The target is a RelE/ParE family toxin from a type II toxin-antitoxin system. Its site spans an N-terminal strand, neighbouring helices and a patch of sheet and loop later in the chain.

Target sequence: MTYNIIFSENAKKQFQKLEQNVQKRIIASLERIRIRPESYISKLVGDPGYKYRVGDYRIILDLDNENLYILVIKIGHRKKIYKR

The starting binder is a nanobody: EVQLVESGGGLVQAGGSLRLFCAASGFTISRYPMAWLRQAPGKRREWVAYINSRGVSDYADSVRDRFTISRDNAKNTVSLQMNSLKPEDTAIYFCAAFRPRKVFAYMDEENARHWGQGTQVTVSS

Folding the sequences together gives this model.
């Protein structure tokens, strides 16, 4: 089953500020996970939702497997000090 | 006919409360992420709260801890409890159901499957 991707208003603003090559990488990565997103995403510790990494960026997601939506909540540059 | 109808708006003094309701007819909300958005005069529409089909909700920072979104799939309604209202909460409040026609979409008017007409909330000082 294939999920559709919806960007929240906050995620839209964050996405539109990124360089075009980063935007393309994020879109390609999200397109890949649409088929079985649960195989690629991880639950957040202490918060509702999920995280997914694309290069130096972390994407915060909500997943609706009944209605086949991935809601992109936030997109941010992950901190460089740690791997994850 | 498919409709979302907002109600419960009105004039209230700062510090007061209102509860908004959104009733759906012609379709079942159980399958839709639902949201409340608002538009103040001269401002862009802004997101206020969403609730997914599983009951998971989130809020804009400006309303967090004051507003509570809830859904009643059996009655086909969504509500927004608004407490500790401030003059900056003055706006037309819209209920929306999202089902984008594209693989990638934003939560905007183009991608809302259904919109309400809005209900006016006015908070006086």
């Amino acid at each position: 089953m294939t999920y559709n991707i919806i960007f929240s208003e906050n995620a839209k603003k964050q996405f539109q500020k990124l360089e075009q090559n980063v935007q393309k990488r994020i879109i390609a990565s999200l397109e890949r996970i649409r088929i079985r997103p649960e195989s690629y995403i991880s639950k957040l510790v202490g918060d509702p939702g999920y995280k997914y990494r694309v290069g130096d960026y972390r994407i915060i997601l909500d997943l609706d497997n009944e209605n086949l939506y991935i809601l992109v909540i936030k997109i941010g540059h992950r901190k460089k000090i740690y791997k994850r | 006919e498919v409709q979302l109808v907002e109600s419960g708006g009105g004039l209230v003094q700062a510090g007061g409360s209102l509860r908004l309701f959104c009733a759906a007819s012609g379709f079942t909300i159980s399958r839709y992420p639902m949201a409340w958005l608002r538009q103040a005069p001269g401002k862009r529409r802004e997101w206020v709260a969403y609730i997914n089909s599983r009951g998971v909700s989130d809020y804009a920072d400006s309303v967090r801890d004051r507003f509570t979104i809830s859904r009643d799939n059996a009655k086909n309604t969504v509500s927004l409890q608004m407490n500790s209202l401030k003059p900056e909460d003055t706006a037309i409040y819209f209920c929306a159901a999202f089902r984008p026609r594209k693989v990638f979409a934003y939560m905007d008017e183009e991608n809302a499957r259904h919109w309400g007409q809005g209900t006016q909330v006015t908070v006086s000082s």

Numbering runs sequentially along each chain and follows no antibody scheme. All structures and binding outcomes here come from computation, not measurement. Each round mutates the incumbent, the best design so far.

Round 1 tries R99F in CDR3, and predicted binding is steady. The arginine hydrogen-bonds to target Y69, whereas phenylalanine finds no lasting contact. Binder P100 trades target Y69 for N4, and binder W47 reaches target N10. The hydrogen bond seems dispensable, or these shifts offset its loss. The start remains the incumbent.

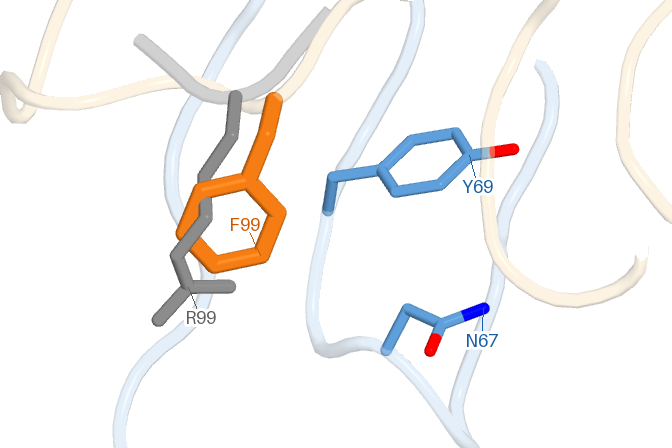
R99F near target N67 and Y69, with the old side chain gray, the new one orange and target residues blue. Each close-up shows one of several predicted models, with close polar atoms joined by dashes; a bond that most other predictions lack is treated as absent in the text.

Round 2 sets R31N, in CDR1, against the incumbent: the two are predicted to bind about equally. The arginine rests against target loop residue N67 and hydrogen-bonds to it through the backbone. Asparagine only grazes N67, suggesting that this contact contributes little. R31 stays.

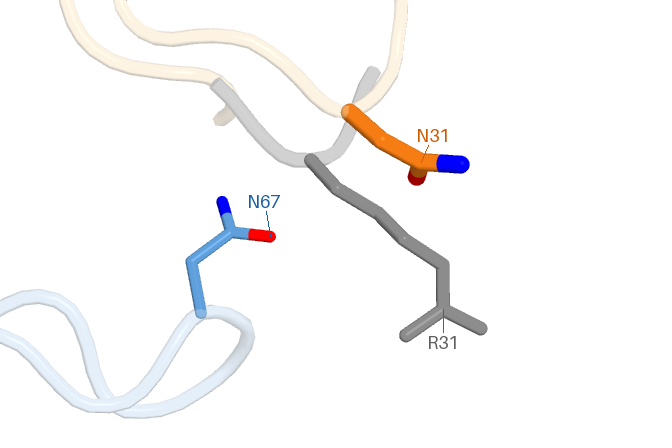
R31N beside target N67.

In round 3, R31F+K102R is predicted to be detrimental to binding. Phenylalanine replaces the flexible, charged side chain beside target N67, while CDR3 position 102, which only brushes target N4, keeps its positive charge. The variant cannot be placed reliably, so contacts cannot tell which mutation is responsible. Both are dropped.

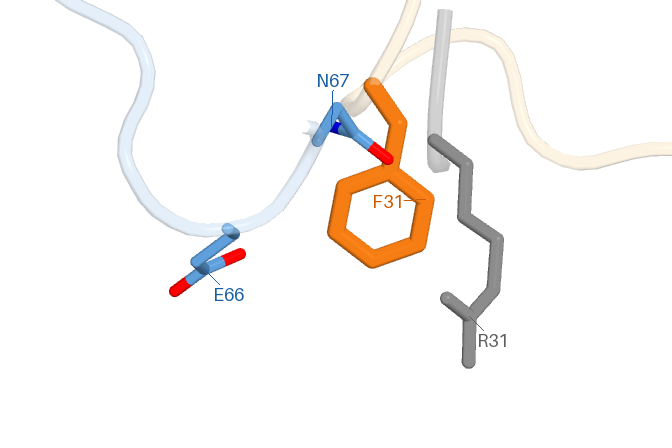
R31F with target E66 and N67.

In round 4, Y50A leaves the binder's modelled hold looser than the incumbent's. This CDR2 tyrosine lies against L71 on the target's sheet. No dependable binding geometry emerges for the alanine variant, but a methyl group is plausibly too small to cover that leucine. The mutation is set aside.

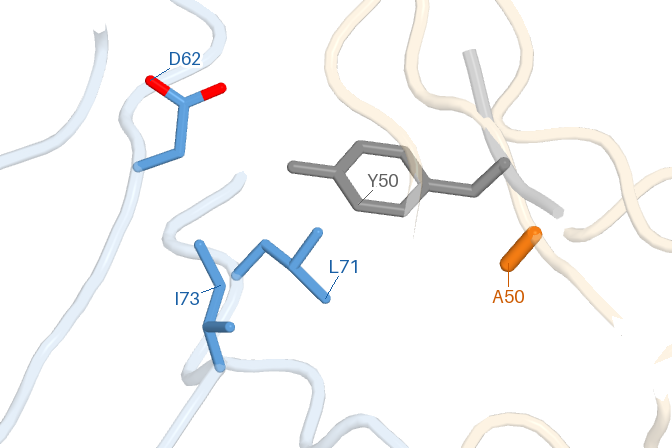
Y50A facing target D62, L71 and I73.

For Y106E, in round 5, predicted binding is lower. The CDR3 tyrosine sits against target F7 and K12, and the variant's placement is uncertain. Although glutamate could in principle pair with the lysine, it probably cannot replace a ring lying on phenylalanine and the lysine's hydrocarbon stem. Y106 stays.

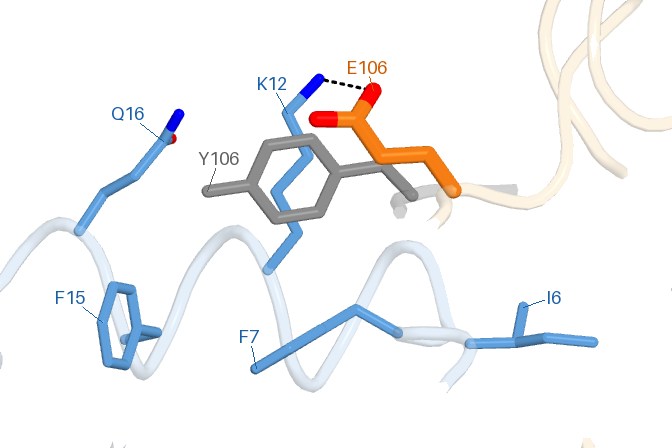
Y106E among target I6, F7, K12, F15 and Q16.

Round 6 compares Y50F+N52S, both in CDR2, with the incumbent: the variant is predicted to bind tighter. Without its hydroxyl, the ring at 50 touches target S8 and I73 as well as L71, and the shorter serine keeps the hydrogen bond to target D62. Elsewhere, binder R31 gains a salt bridge to target E66, binder S53 a hydrogen bond to target Y69, and binder V56 contact with target I73. CDR2 may sit more snugly on the sheet, though neither mutation can be credited alone. Both carry forward.

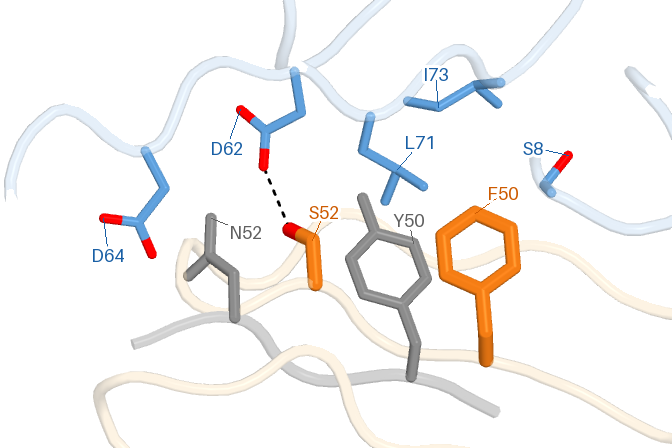
Y50F+N52S with target S8, D62, D64, L71 and I73.

Applied in round 7, S53F is predicted to be neutral. The CDR2 serine hydrogen-bonds to target D64 and Y69; phenylalanine instead spreads over target D62, L63, D64 and Y69. Added surface contact apparently balances the lost polar bonds. The incumbent keeps S53.

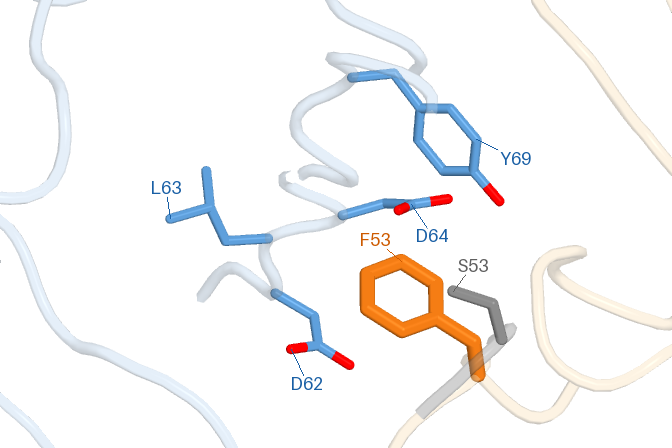
S53F against target D62, L63, D64 and Y69.

In round 8, Y59L+A105G leaves the predicted hold about as it was. CDR2 position 59 still hydrogen-bonds to target N10, and CDR3 position 105 still pairs with the backbone of target I5 and F7. These bonds use the binder's main chain, which may explain why the side chains can change. Neither mutation is kept.

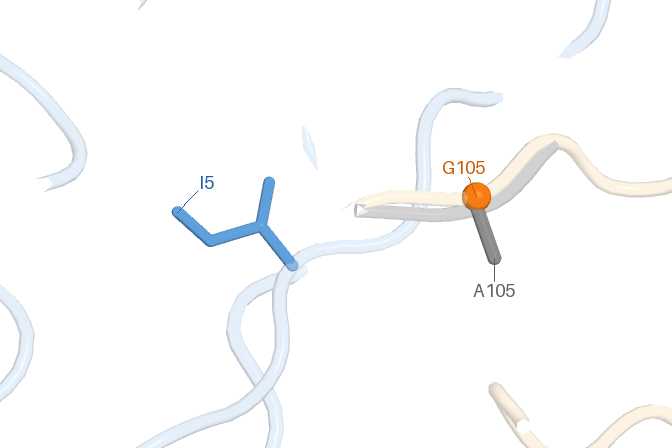
A105G beside target I5.

For D58S+K102I, in round 9, computed binding is far lower. The CDR2 aspartate hydrogen-bonds to target N10, while the lysine hardly reaches target N4. Losing the aspartate's bond is one possible cause and a branched hydrophobe disturbing CDR3 is another, but there is no trustworthy model of this complex to separate them. The incumbent stands.

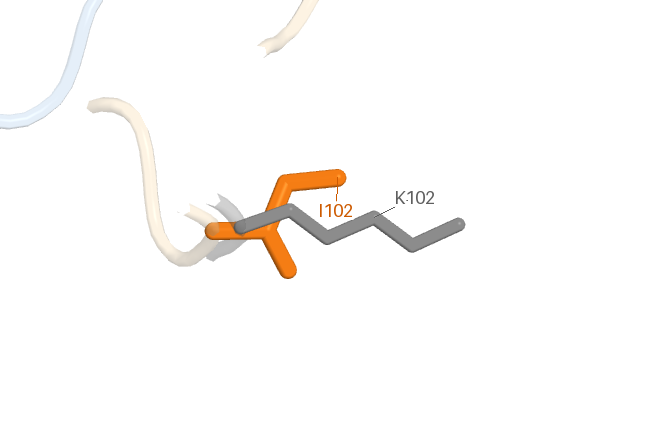
K102I, with no target residue close enough to draw.

Round 10 puts V103I+F104N, in CDR3, against the incumbent: the variant is expected to bind more weakly. Isoleucine preserves valine's backbone bond to target I5 and its contact with target R34. Phenylalanine nestles between target I5 on the strand and I27, L30 and E31 on a helix, whereas asparagine touches I5 and hydrogen-bonds to E31. Lost hydrophobic contact with I27 and L30 is a likely explanation, although the mutations are not tested separately. Both are discarded.

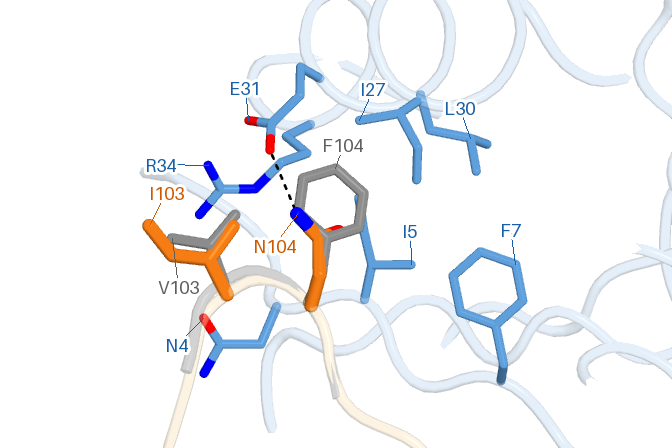
V103I+F104N among target I5, I27, L30, E31 and R34.

In round 11, Y59E+K102S is predicted to be neutral for binding. Glutamate keeps the main-chain bond to target N10, and serine, like lysine, only skims target N4. Neither the ring at 59 nor the charge at 102 appears necessary. The incumbent is unchanged.

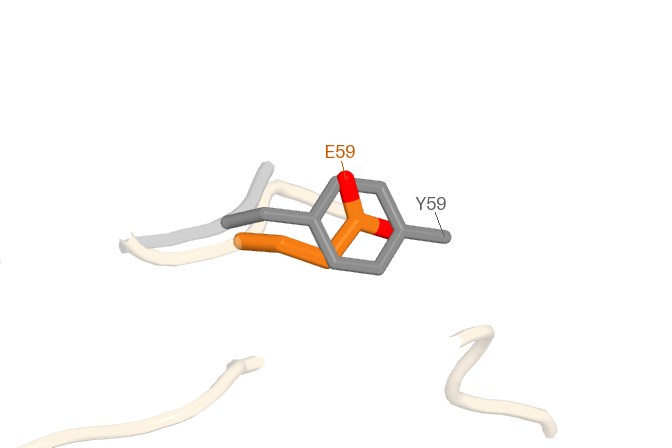
Y59E, with no target residue near enough to show.

In round 12, Y106F leaves the modelled grip much the same. Phenylalanine meets target F7 and K12 as tyrosine does, so the hydroxyl seems to add little. The salt bridge from binder R31 to target E66 disappears without evident cost. Y106 is retained.

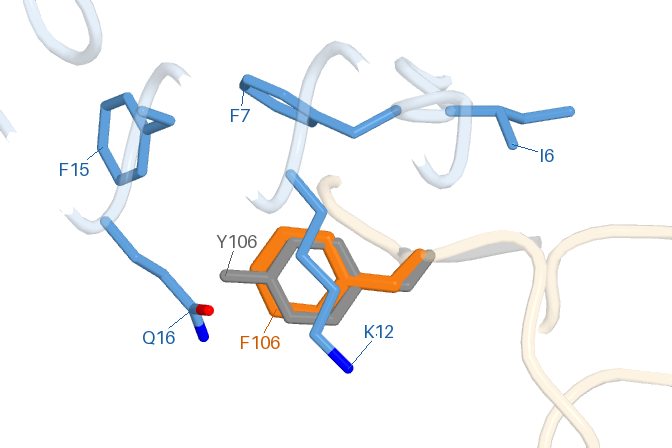
Y106F with target I6, F7, K12, F15 and Q16.

For P33T+P100L, in round 13, predicted binding is much lower. P33 in CDR1 leans on target Y69, and P100 in CDR3 on target N4 and I6. Proline restricts the backbone, so replacing both could alter loop shape as well as packing. With the variant's position unresolved, this remains conjecture. Neither mutation carries forward.

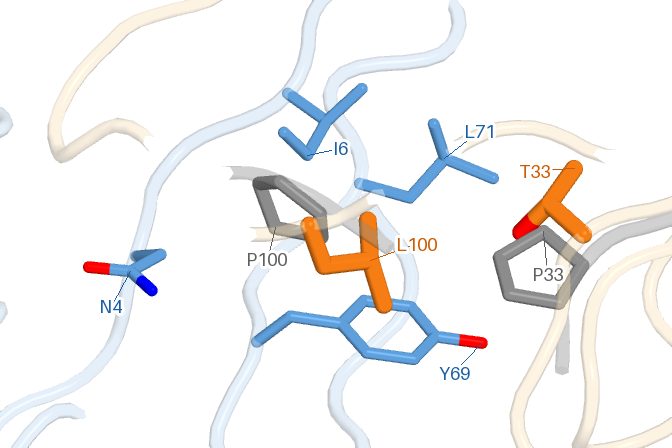
P33T+P100L near target N4, I6, Y69 and L71.

Round 14 weighs V103P against the incumbent: the variant is predicted to bind tighter. Proline makes the same backbone bond to target I5 and the same contact with target R34, so contacts do not explain the gain. Its ring may hold CDR3 in a shape ready to pair with the target's strand. V103P joins the incumbent.

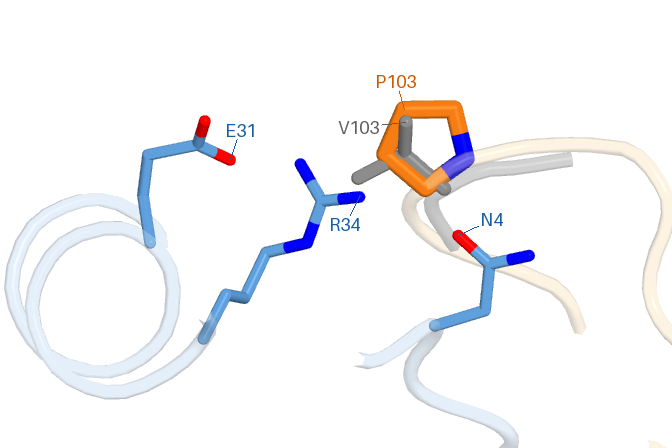
V103P beside target N4, E31 and R34.

Applied in round 15, Y106H is predicted to be detrimental. Histidine still touches target F7 and K12, and binder M107 picks up target S8, so no lost contact accounts for the result. A smaller, more polar ring probably suits this surface less than tyrosine or phenylalanine, consistent with the glutamate result. Y106 stays.

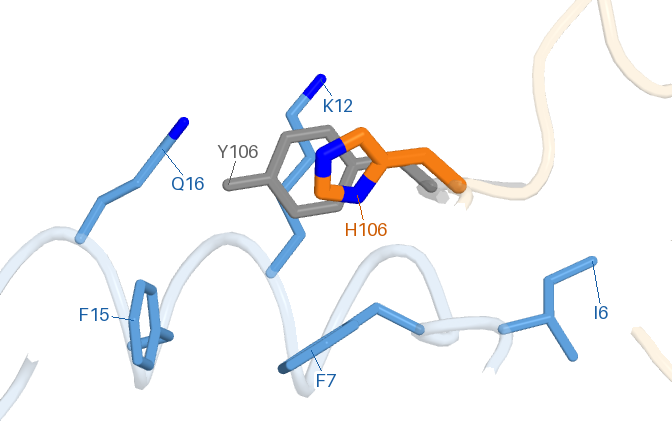
Y106H amid target I6, F7, K12, F15 and Q16.

In round 16, R113Q leaves the computed hold essentially as it was. Neither side chain makes a persistent target contact from this spot late in CDR3, which probably explains why the charge matters little. The mutation is not adopted.

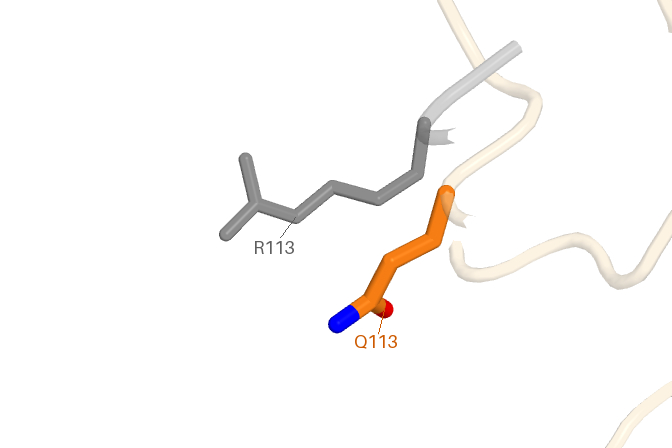
R113Q, with no target residue within drawing range.

For P33I, in round 17, predicted binding is higher. Isoleucine keeps proline's contact with target Y69 and extends to L71, plausibly covering more of the hydrophobic patch. Binder R54 gains a hydrogen bond to the target L63 backbone and contact with D64, and binder D58 meets target I73, while binder R31 loses its backbone bond to target N67. Proline itself is evidently not required at 33, and P33I carries forward.

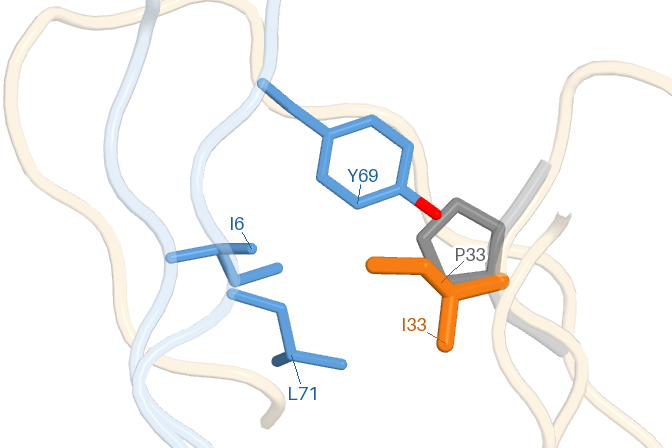
P33I facing target I6, Y69 and L71.

Round 18 sets P100N+D108N, in CDR3, against the incumbent: the variant is predicted to bind more weakly. Asparagine at 100 keeps the backbone bond to target N4 and contact with I6, and adds a bond to the I5 backbone, but gives up proline's packing against N4 and Y69. At 108, a salt bridge to target K12 gives way to glancing contact with E9 and K12. Either loss could explain the outcome, and both mutations are dropped.

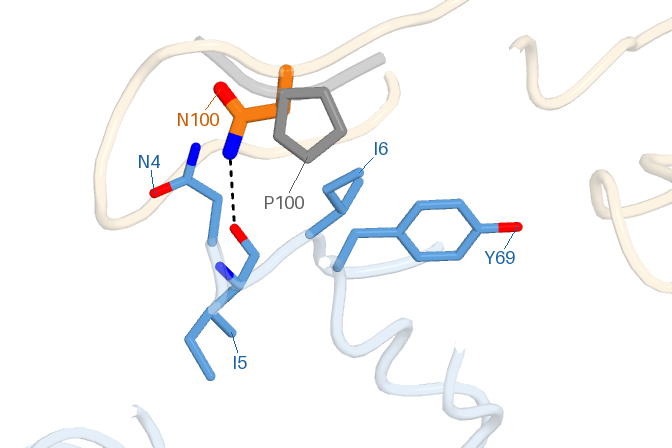
P100N with target N4, I5, I6 and Y69.

The best design carries P33I+Y50F+N52S+V103P. It has a confidently modelled interface and is predicted to bind far better than the start.

Its sequence: EVQLVESGGGLVQAGGSLRLFCAASGFTISRYIMAWLRQAPGKRREWVAFISSRGVSDYADSVRDRFTISRDNAKNTVSLQMNSLKPEDTAIYFCAAFRPRKPFAYMDEENARHWGQGTQVTVSS

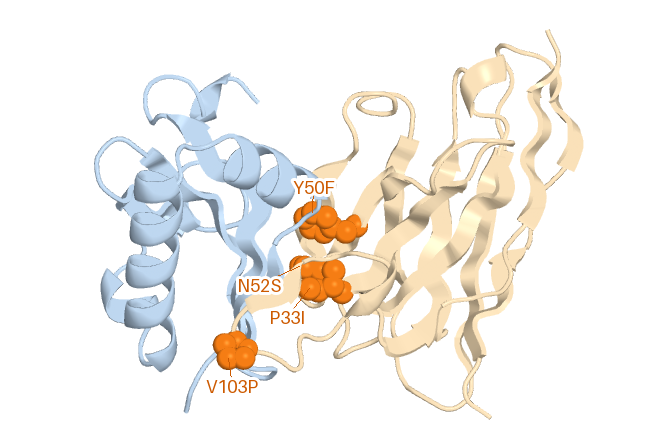
The whole final complex, with the target pale blue, the binder pale orange and side chains that differ from the start as orange spheres.

Against this target, the predictions favor a CDR3 whose backbone at 103, 105 and 107 pairs with target I5 and F7, with proline preferred to valine at 103. Around that pairing, they favor a large hydrophobe, F104, between the target's strand and helix, and tyrosine or phenylalanine at 106 against target F7 and K12. Binder P100 adds packing, and binder D108 supplies an acid for target K12.

On the target's sheet, they favor hydrophobic binder residues I33 and F50 over target Y69, L71 and I73. These are bordered by polar links from binder S52 and R54 to target D62, and from binder D58 to target N10. Binder positions 31, 53, 59, 99, 102, 105 and 113 each accept at least one substitution with little predicted effect. The changes to avoid are alanine at 50, glutamate or histidine at 106 and, on the evidence of paired mutations only, a polar residue at 104, R31F+K102R, or replacement of D58, P100 or D108.